The binder, an antibody Fv, covers a surface formed by a helix and neighboring strands near the C-terminus of a DUF5655 domain-containing protein from Bacillales. The sequence used may be one domain of that protein.

Target: MKYSQREFSLELKELIKDTEQSFCAYNKVLLNEYGSIFTNINKKLVLELKKLGKDPFEPNFYSFVSVEIELDKITKVKIEVPIWKTKAYFKGIPLPQNIPGGQVFGKLITLEVAKDVMKEFIEDNSK

Starting design: VH: QVQLTESGPGLVAPSQSLSITCTVSGFSLTNYRVHWVRQPPGKGLEWLVVIETDGDKYYNSALKSRLSISKDNSKSQVFLKMNSLQTDDTAMYYCARNLYMDYWGQGTTLTVSS VL: DIELTQSPATLSVTPGDSVSLSCRASQSVRFRLHWYQQKSHESPRLLIKYIEIDESGIPSRFSGSGSGTDFTLSINSVETEDFGMYFCQQHHSPENTFGGGTKLEIK

Predicted structure:
Amino acid sequence: MKYSQREFSLELKELIKDTEQSFCAYNKVLLNEYGSIFTNINKKLVLELKKLGKDPFEPNFYSFVSVEIELDKITKVKIEVPIWKTKAYFKGIPLPQNIPGGQVFGKLITLEVAKDVMKEFIEDNSK
Amino acid sequence: QVQLTESGPGLVAPSQSLSITCTVSGFSLTNYRVHWVRQPPGKGLEWLVVIETDGDKYYNSALKSRLSISKDNSKSQVFLKMNSLQTDDTAMYYCARNLYMDYWGQGTTLTVSS
Amino acid sequence: DIELTQSPATLSVTPGDSVSLSCRASQSVRFRLHWYQQKSHESPRLLIKYIEIDESGIPSRFSGSGSGTDFTLSINSVETEDFGMYFCQQHHSPENTFGGGTKLEIK
Repeated sequence: MKYSQREFSLELKELIKDTEQSFCAYNKVLLNEYGSIFTNINKKLVLELKKLGKDPFEPNFYSFVSVEIELDKITKVKIEVPIWKTKAYFKGIPLPQNIPGGQVFGKLITLEVAKDVMKEFIEDNSK
Repeated sequence: QVQLTESGPGLVAPSQSLSITCTVSGFSLTNYRVHWVRQPPGKGLEWLVVIETDGDKYYNSALKSRLSISKDNSKSQVFLKMNSLQTDDTAMYYCARNLYMDYWGQGTTLTVSS
Repeated sequence: DIELTQSPATLSVTPGDSVSLSCRASQSVRFRLHWYQQKSHESPRLLIKYIEIDESGIPSRFSGSGSGTDFTLSINSVETEDFGMYFCQQHHSPENTFGGGTKLEIK
């Protein structure tokens, strides 16, 4: 779901926060369901919510779930599932940072899609 | 650094067999599945076969009677064999790894011609 | 097997245009749909995995969307390096399949 800067409200900030918390809870569900399956094949499932940036309404903010499977001490497979990501634009052209007259846009992940992708990635690597 | 490299005979006569090898580095064949994919000149990609980490195999059903795949984990090599070659088997042959093919070899060309 | 139908077969555009490439599956592939770019004389390159997740190092102008049987690759403001072939691929069935491809070319 895409949001323009005029839609950056307290309600959207709470939706982003609620979505991130829902993924934290789901990480625990997936670890409980799949963790021992990986341990039984000498691998480790690691799920972590990560954030780059402090303010979700500033450009280049990025919150995501890292889904990692440690195959041995040095080898991992992983996927990053984005939750909320922002970018700066000027007249529709993406910029590395915001400038006067520019706008910030955000993209919020579809919660059910993201949860299903996490689960399918885990299942696809559980053999 | 992850790398896949295909090697094969280049030119083969009709009715003979193809043998090509994918040599991998930067990862273990015990941790990643490997696919073979071919591309006839000027055409799209055709998936051929996958070998799973545990040695299970799944084939393109239209080609299954002519294909075999094997690997040697200790040598980091995957082997493709295709029997009864015809001129329409002329293509670039790639190996690629993972569920979504995140790394590809550069390919090796096979020409089937008299 | 699961057939993937890509459309259009060819898309002629001017740099700066925004475009959408379609991939339709003969049956649901759930979320196991991936997109590749292939430039002339190169191996394919993974762009998007699991419908909408960008591969590391892929320009932000590429995005994926869709569900089940209908999928779209979007390119916002096409650049000259984007011309080439685009393929979708599914791994929902053990027998993987690719779409027939869409050629993105300069108008």

Numbering is sequential along each chain rather than by an antibody scheme. Binder residues carry the prefix VH or VL, and unprefixed residues belong to the target. All structures and outcomes described here come from computational prediction of the interface, not from measurement.

In the starting design, VH Asn31 and VH Tyr32 rest on Leu71, while VL Lys49, VL Tyr50 and VL Ile53 lie against the strand residue Ile79. The helix presents hydrophobic Val117 and Phe121 alongside acidic Asp116, Glu120 and Asp124, and it is met by all three VL loops and CDR-H3. Each variant is made from, and compared with, the best design so far, called the working design.

The first variant, VH R33A with VL E52D, outperforms the starting design in silico. VH Arg33 in CDR-H1 hydrogen-bonds to the backbone of Asp124, whereas alanine makes no lasting contact. In CDR-L2, VL Glu52 only grazes Ile109 and Val113, and the shorter aspartate gains a backbone hydrogen bond with Lys107. Elsewhere, VH Glu52 gains a salt bridge to Lys127, perhaps because a competing positive charge is gone, while VH Tyr100 loses its packing on Phe121. Neither replacement can be credited alone, and both enter the working design.

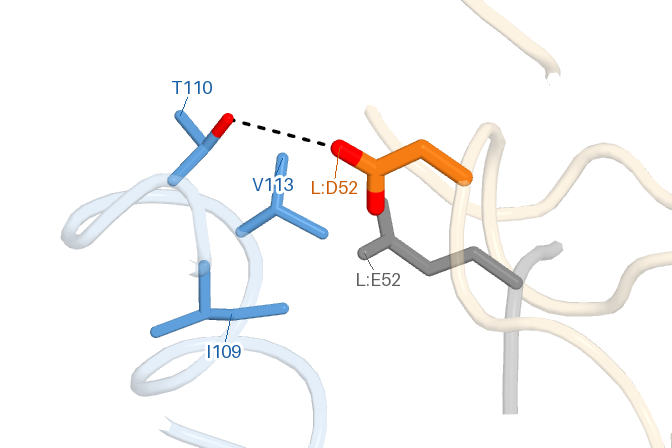
VL E52D beside Ile109, Thr110 and Val113, with the old side chain in gray, the new one in orange and target residues in blue. These views use one predicted model apiece and draw its polar contacts as dashes; only those that persist from model to model count as bonds in the text.

Combining VL Y50R and VL I53V in CDR-L2 is predicted to impair binding severely. In the working design, VL Tyr50 lies against Val117 and Glu120 and hydrogen-bonds to the latter, and VL Ile53 contacts Pro82 and Val117. The variant cannot be placed reliably on the target, so its contacts are unknown. Losing an aromatic ring and shortening its neighbor may leave Val117 poorly covered.

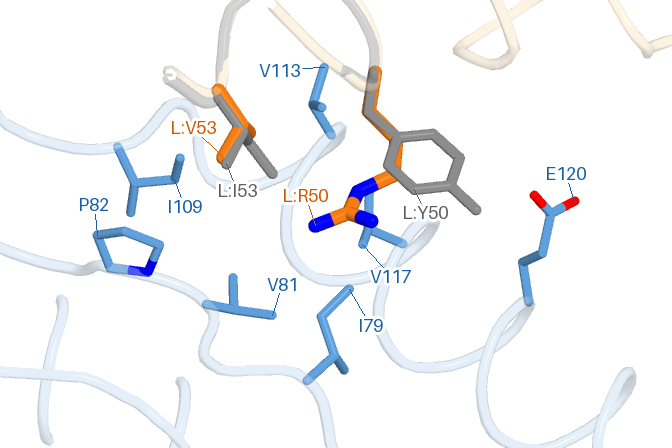
VL Y50R and VL I53V superimposed on the working design's pose, near Ile79, Pro82, Val117 and Glu120.

With VL Y50Q and VL I53V, the Fv is expected to be a much weaker binder. Again no dependable pose emerges. Glutamine is neutral, so arginine's charge cannot explain both results. The missing ring, the smaller valine or the two together could be responsible.

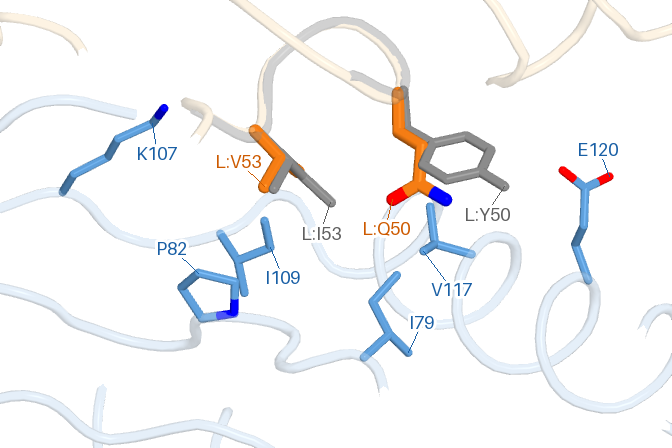
VL Y50Q and VL I53V overlaid on the working design's pose, near Ile79, Pro82, Val117 and Glu120.

The CDR-L1 replacements VL R30G and VL F31H are together predicted to improve binding. VL Arg30 gives up a salt bridge to Asp116, leaving a glycine that just brushes Glu120. VL His31 keeps the phenylalanine's packing against Asp116, Val117 and Glu120 and adds a backbone hydrogen bond with Glu120. The pose also shifts: VL Arg32 exchanges its salt bridge to Glu120 for pairing with Glu123 and Asp124, VH Asn31 gains a hydrogen bond to Asp72, and VL Tyr50 loses its bond to Glu120. The benefit may come from this reseating as a whole. Both replacements are carried forward.

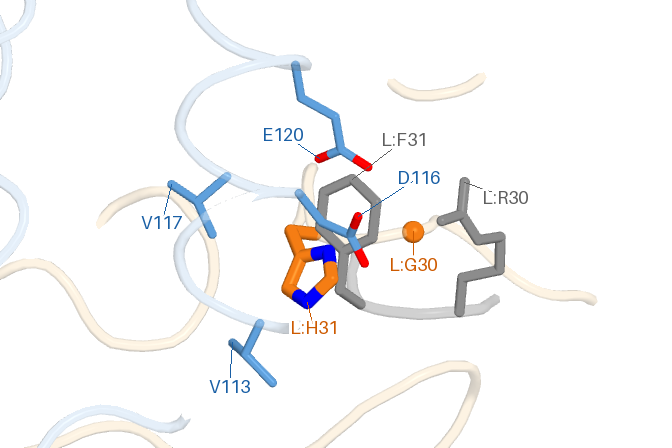
VL R30G and VL F31H against Val113, Asp116, Val117 and Glu120.

A variant carrying VH D54E and VH D56H in CDR-H2 underperforms in silico. Each original aspartate forms a salt bridge with Lys127. VH Glu54 retains the charge but scarcely reaches the lysine, and VH His56 has no persistent contact. This suggests that the placement of a carboxylate matters here as well as its charge.

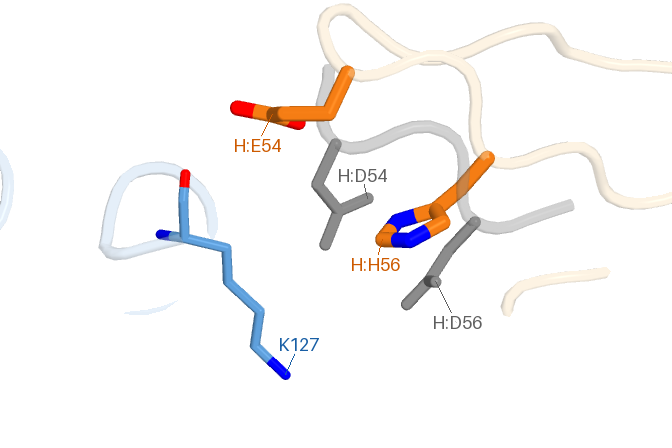
VH D54E and VH D56H near Lys127.

Pairing VH Y58S with VH L99P leaves predicted binding essentially unchanged. VH Tyr58 in CDR-H2 only skims Lys127, and VH Leu99 in CDR-H3 leans on Asp124. Neither serine nor proline maintains a contact, and the salt bridge from VH Glu52 to Lys127 also disappears. These interactions appear to contribute little, and the working design stays as it is.

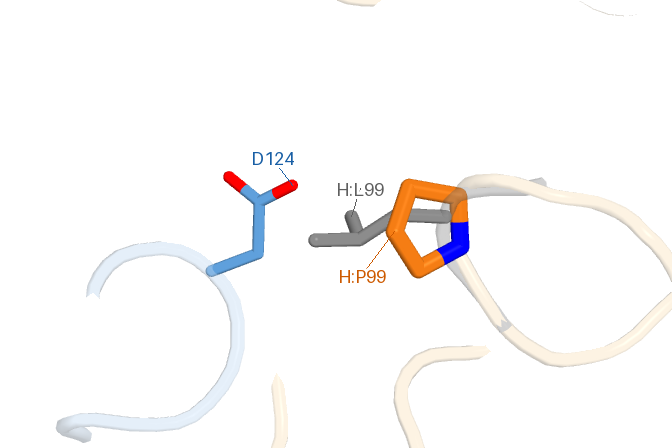
VH L99P next to Asp124.

On its own, VH E52R is predicted to impair binding. The CDR-H2 glutamate pairs with Lys127, whereas arginine brings a positive charge close to that lysine. Because the preceding variant loses the same salt bridge without evident cost, repulsion is the likelier explanation.

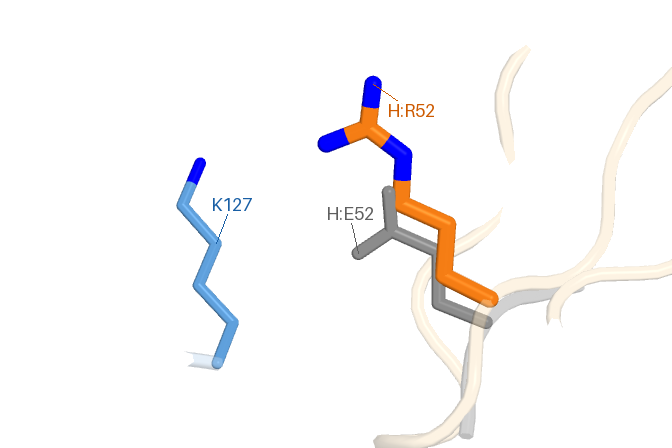
VH E52R beside Lys127.

The variant with VH N31V and VL H31R underperforms by a wide margin in silico. VH Asn31 normally touches Leu71 and hydrogen-bonds to Asp72, a bond that a valine side chain cannot make. Arginine, although complementary in charge to the helix, lacks the compact ring that VL His31 sets against Asp116, Val117 and Glu120. No trustworthy pose is obtained, and either replacement could be the cause.

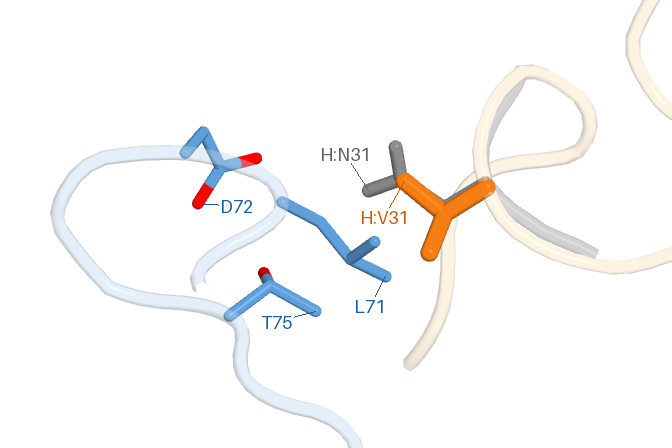
VH N31V superimposed on the working design's pose, near Leu71, Asp72 and Thr75.

Introducing VH D56A and VL H31F gives what is expected to be a weaker binder. Alanine removes the salt bridge from VH Asp56 to Lys127. The restored VL Phe31 keeps the histidine's contacts, including the backbone hydrogen bond, and also reaches Val113. In addition, VL Arg32 regains its salt bridge to Glu120 and VL Ile53 settles against Val117. Since the VL side gains contacts, the lost aspartate is the more plausible cause, although it is never replaced alone.

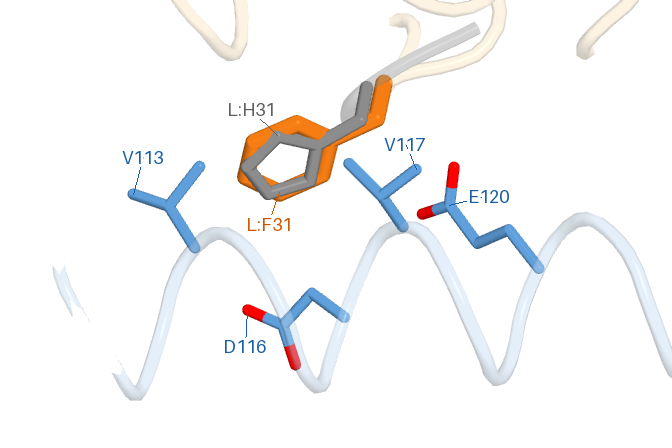
VL H31F against Val113, Asp116, Val117 and Glu120.

The single CDR-H1 replacement VH Y32F outperforms the working design in silico. At this stage the tyrosine packs only against Leu71, while phenylalanine contacts Leu71, Thr75 and Val77. Without the hydroxyl, the ring can probably sit more closely on this largely nonpolar strand surface. VH Phe32 joins the working design.

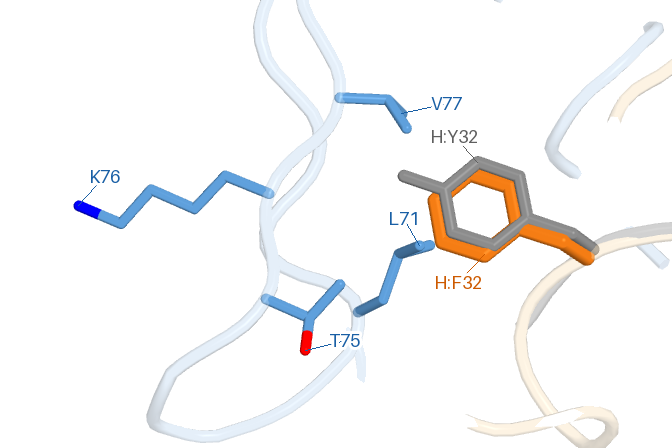
VH Y32F with Leu71, Thr75, Lys76 and Val77.

VL R32S, in CDR-L1, is predicted to impair binding greatly. The arginine lies along Glu120 and Asp124 and forms salt bridges with Glu123 and Asp124. Serine has neither its reach nor its charge, and the variant has no reliable pose. As the only change, this replacement marks VL Arg32 as a likely anchor on the acidic helix.

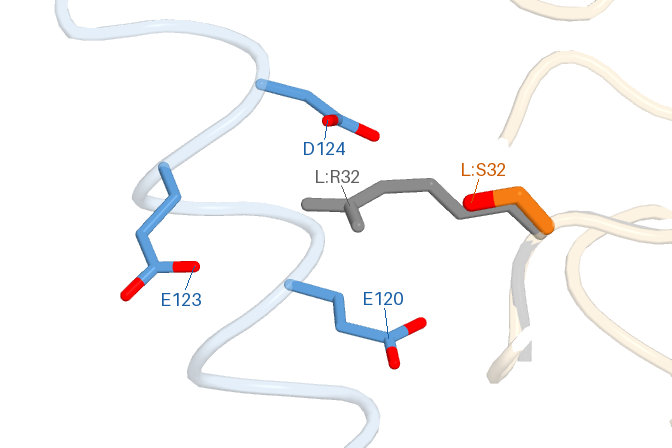
VL R32S overlaid on the working design's pose, facing Glu120, Glu123 and Asp124.

With VL G30N and VL I53Q, a far weaker binder is expected. VL Gly30 merely grazes Glu120, and VL Ile53 makes only light contact with Ile79, Glu80, Val81 and Val117. The variant cannot be positioned with confidence, and such slight contacts do not explain so large an effect. Altered loop geometry or a polar amide on a mostly hydrophobic patch may contribute.

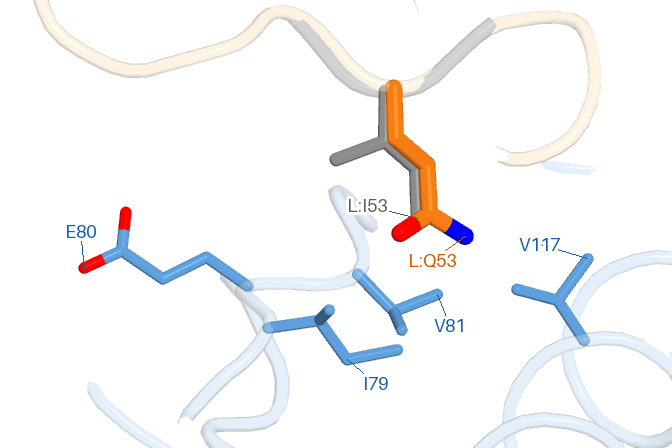
VL I53Q superimposed on the working design's pose, near Ile79, Glu80, Val81 and Val117.

The combination of VL G30A and VL R32L underperforms severely in silico. Alanine adds a methyl group near Glu120, and leucine offers bulk but no charge to pair with Glu123 and Asp124. No credible pose results. Given the outcome with serine, loss of the arginine could be sufficient, so the effect of the alanine remains unknown.

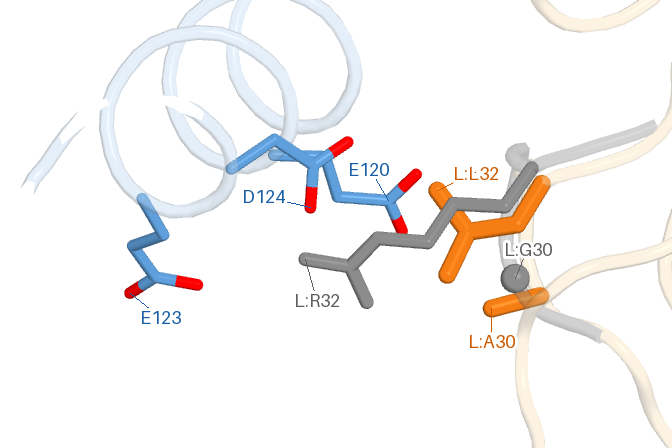
VL G30A and VL R32L overlaid on the working design's pose, near Glu120, Glu123 and Asp124.

VH L99H performs about as well as the working design in silico. Where leucine rests on Asp124, histidine makes only glancing contact, and VH Glu52 again loses its salt bridge to Lys127. Together with the proline variant, this suggests a tolerant CDR-H3 position. The leucine is retained.

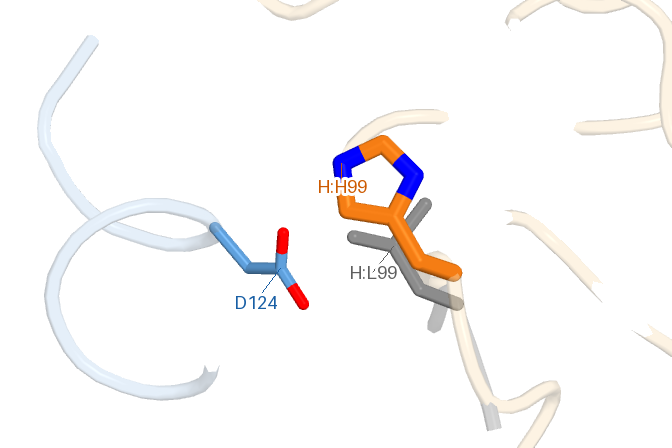
VH L99H next to Asp124.

The best design overall carries VH Y32F and VH R33A with VL R30G, VL F31H and VL E52D. It is expected to be a much stronger binder than the starting design, although its modelled interface is only moderately confident.

Final design: VH: QVQLTESGPGLVAPSQSLSITCTVSGFSLTNFAVHWVRQPPGKGLEWLVVIETDGDKYYNSALKSRLSISKDNSKSQVFLKMNSLQTDDTAMYYCARNLYMDYWGQGTTLTVSS VL: DIELTQSPATLSVTPGDSVSLSCRASQSVGHRLHWYQQKSHESPRLLIKYIDIDESGIPSRFSGSGSGTDFTLSINSVETEDFGMYFCQQHHSPENTFGGGTKLEIK

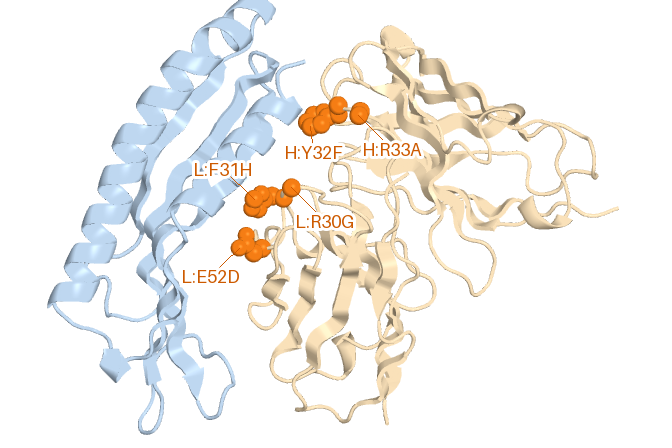
The whole final complex, with the target in pale blue, the binder in pale orange and side chains that differ from the start as orange spheres.

For this target, the predictions favor a long, positive side chain, VL Arg32, against Glu123 and Asp124, with VL His91 also hydrogen-bonding to Asp124. They favor rings along the helix: VL His31 over Asp116, Val117 and Glu120, and VL Tyr50 over Val117 and Phe121. On the strands, they favor a nonpolar aromatic, VH Phe32, on Leu71, Thr75 and Val77, beside the hydrogen bond from VH Asn31 to Asp72. Lys127 appears best served by the short acidic side chains of VH Asp54 and VH Asp56. VL Gly30 and VL Ile53 are worth keeping, though the evidence for them, as for VL His31, VL Tyr50, VH Asn31 and the aspartates, comes from paired replacements. VH positions 58 and 99 seem to allow variation. The changes to avoid are removing the charge at VL position 32, placing a positive charge beside Lys127, and trading the rings on the helix for flexible polar side chains.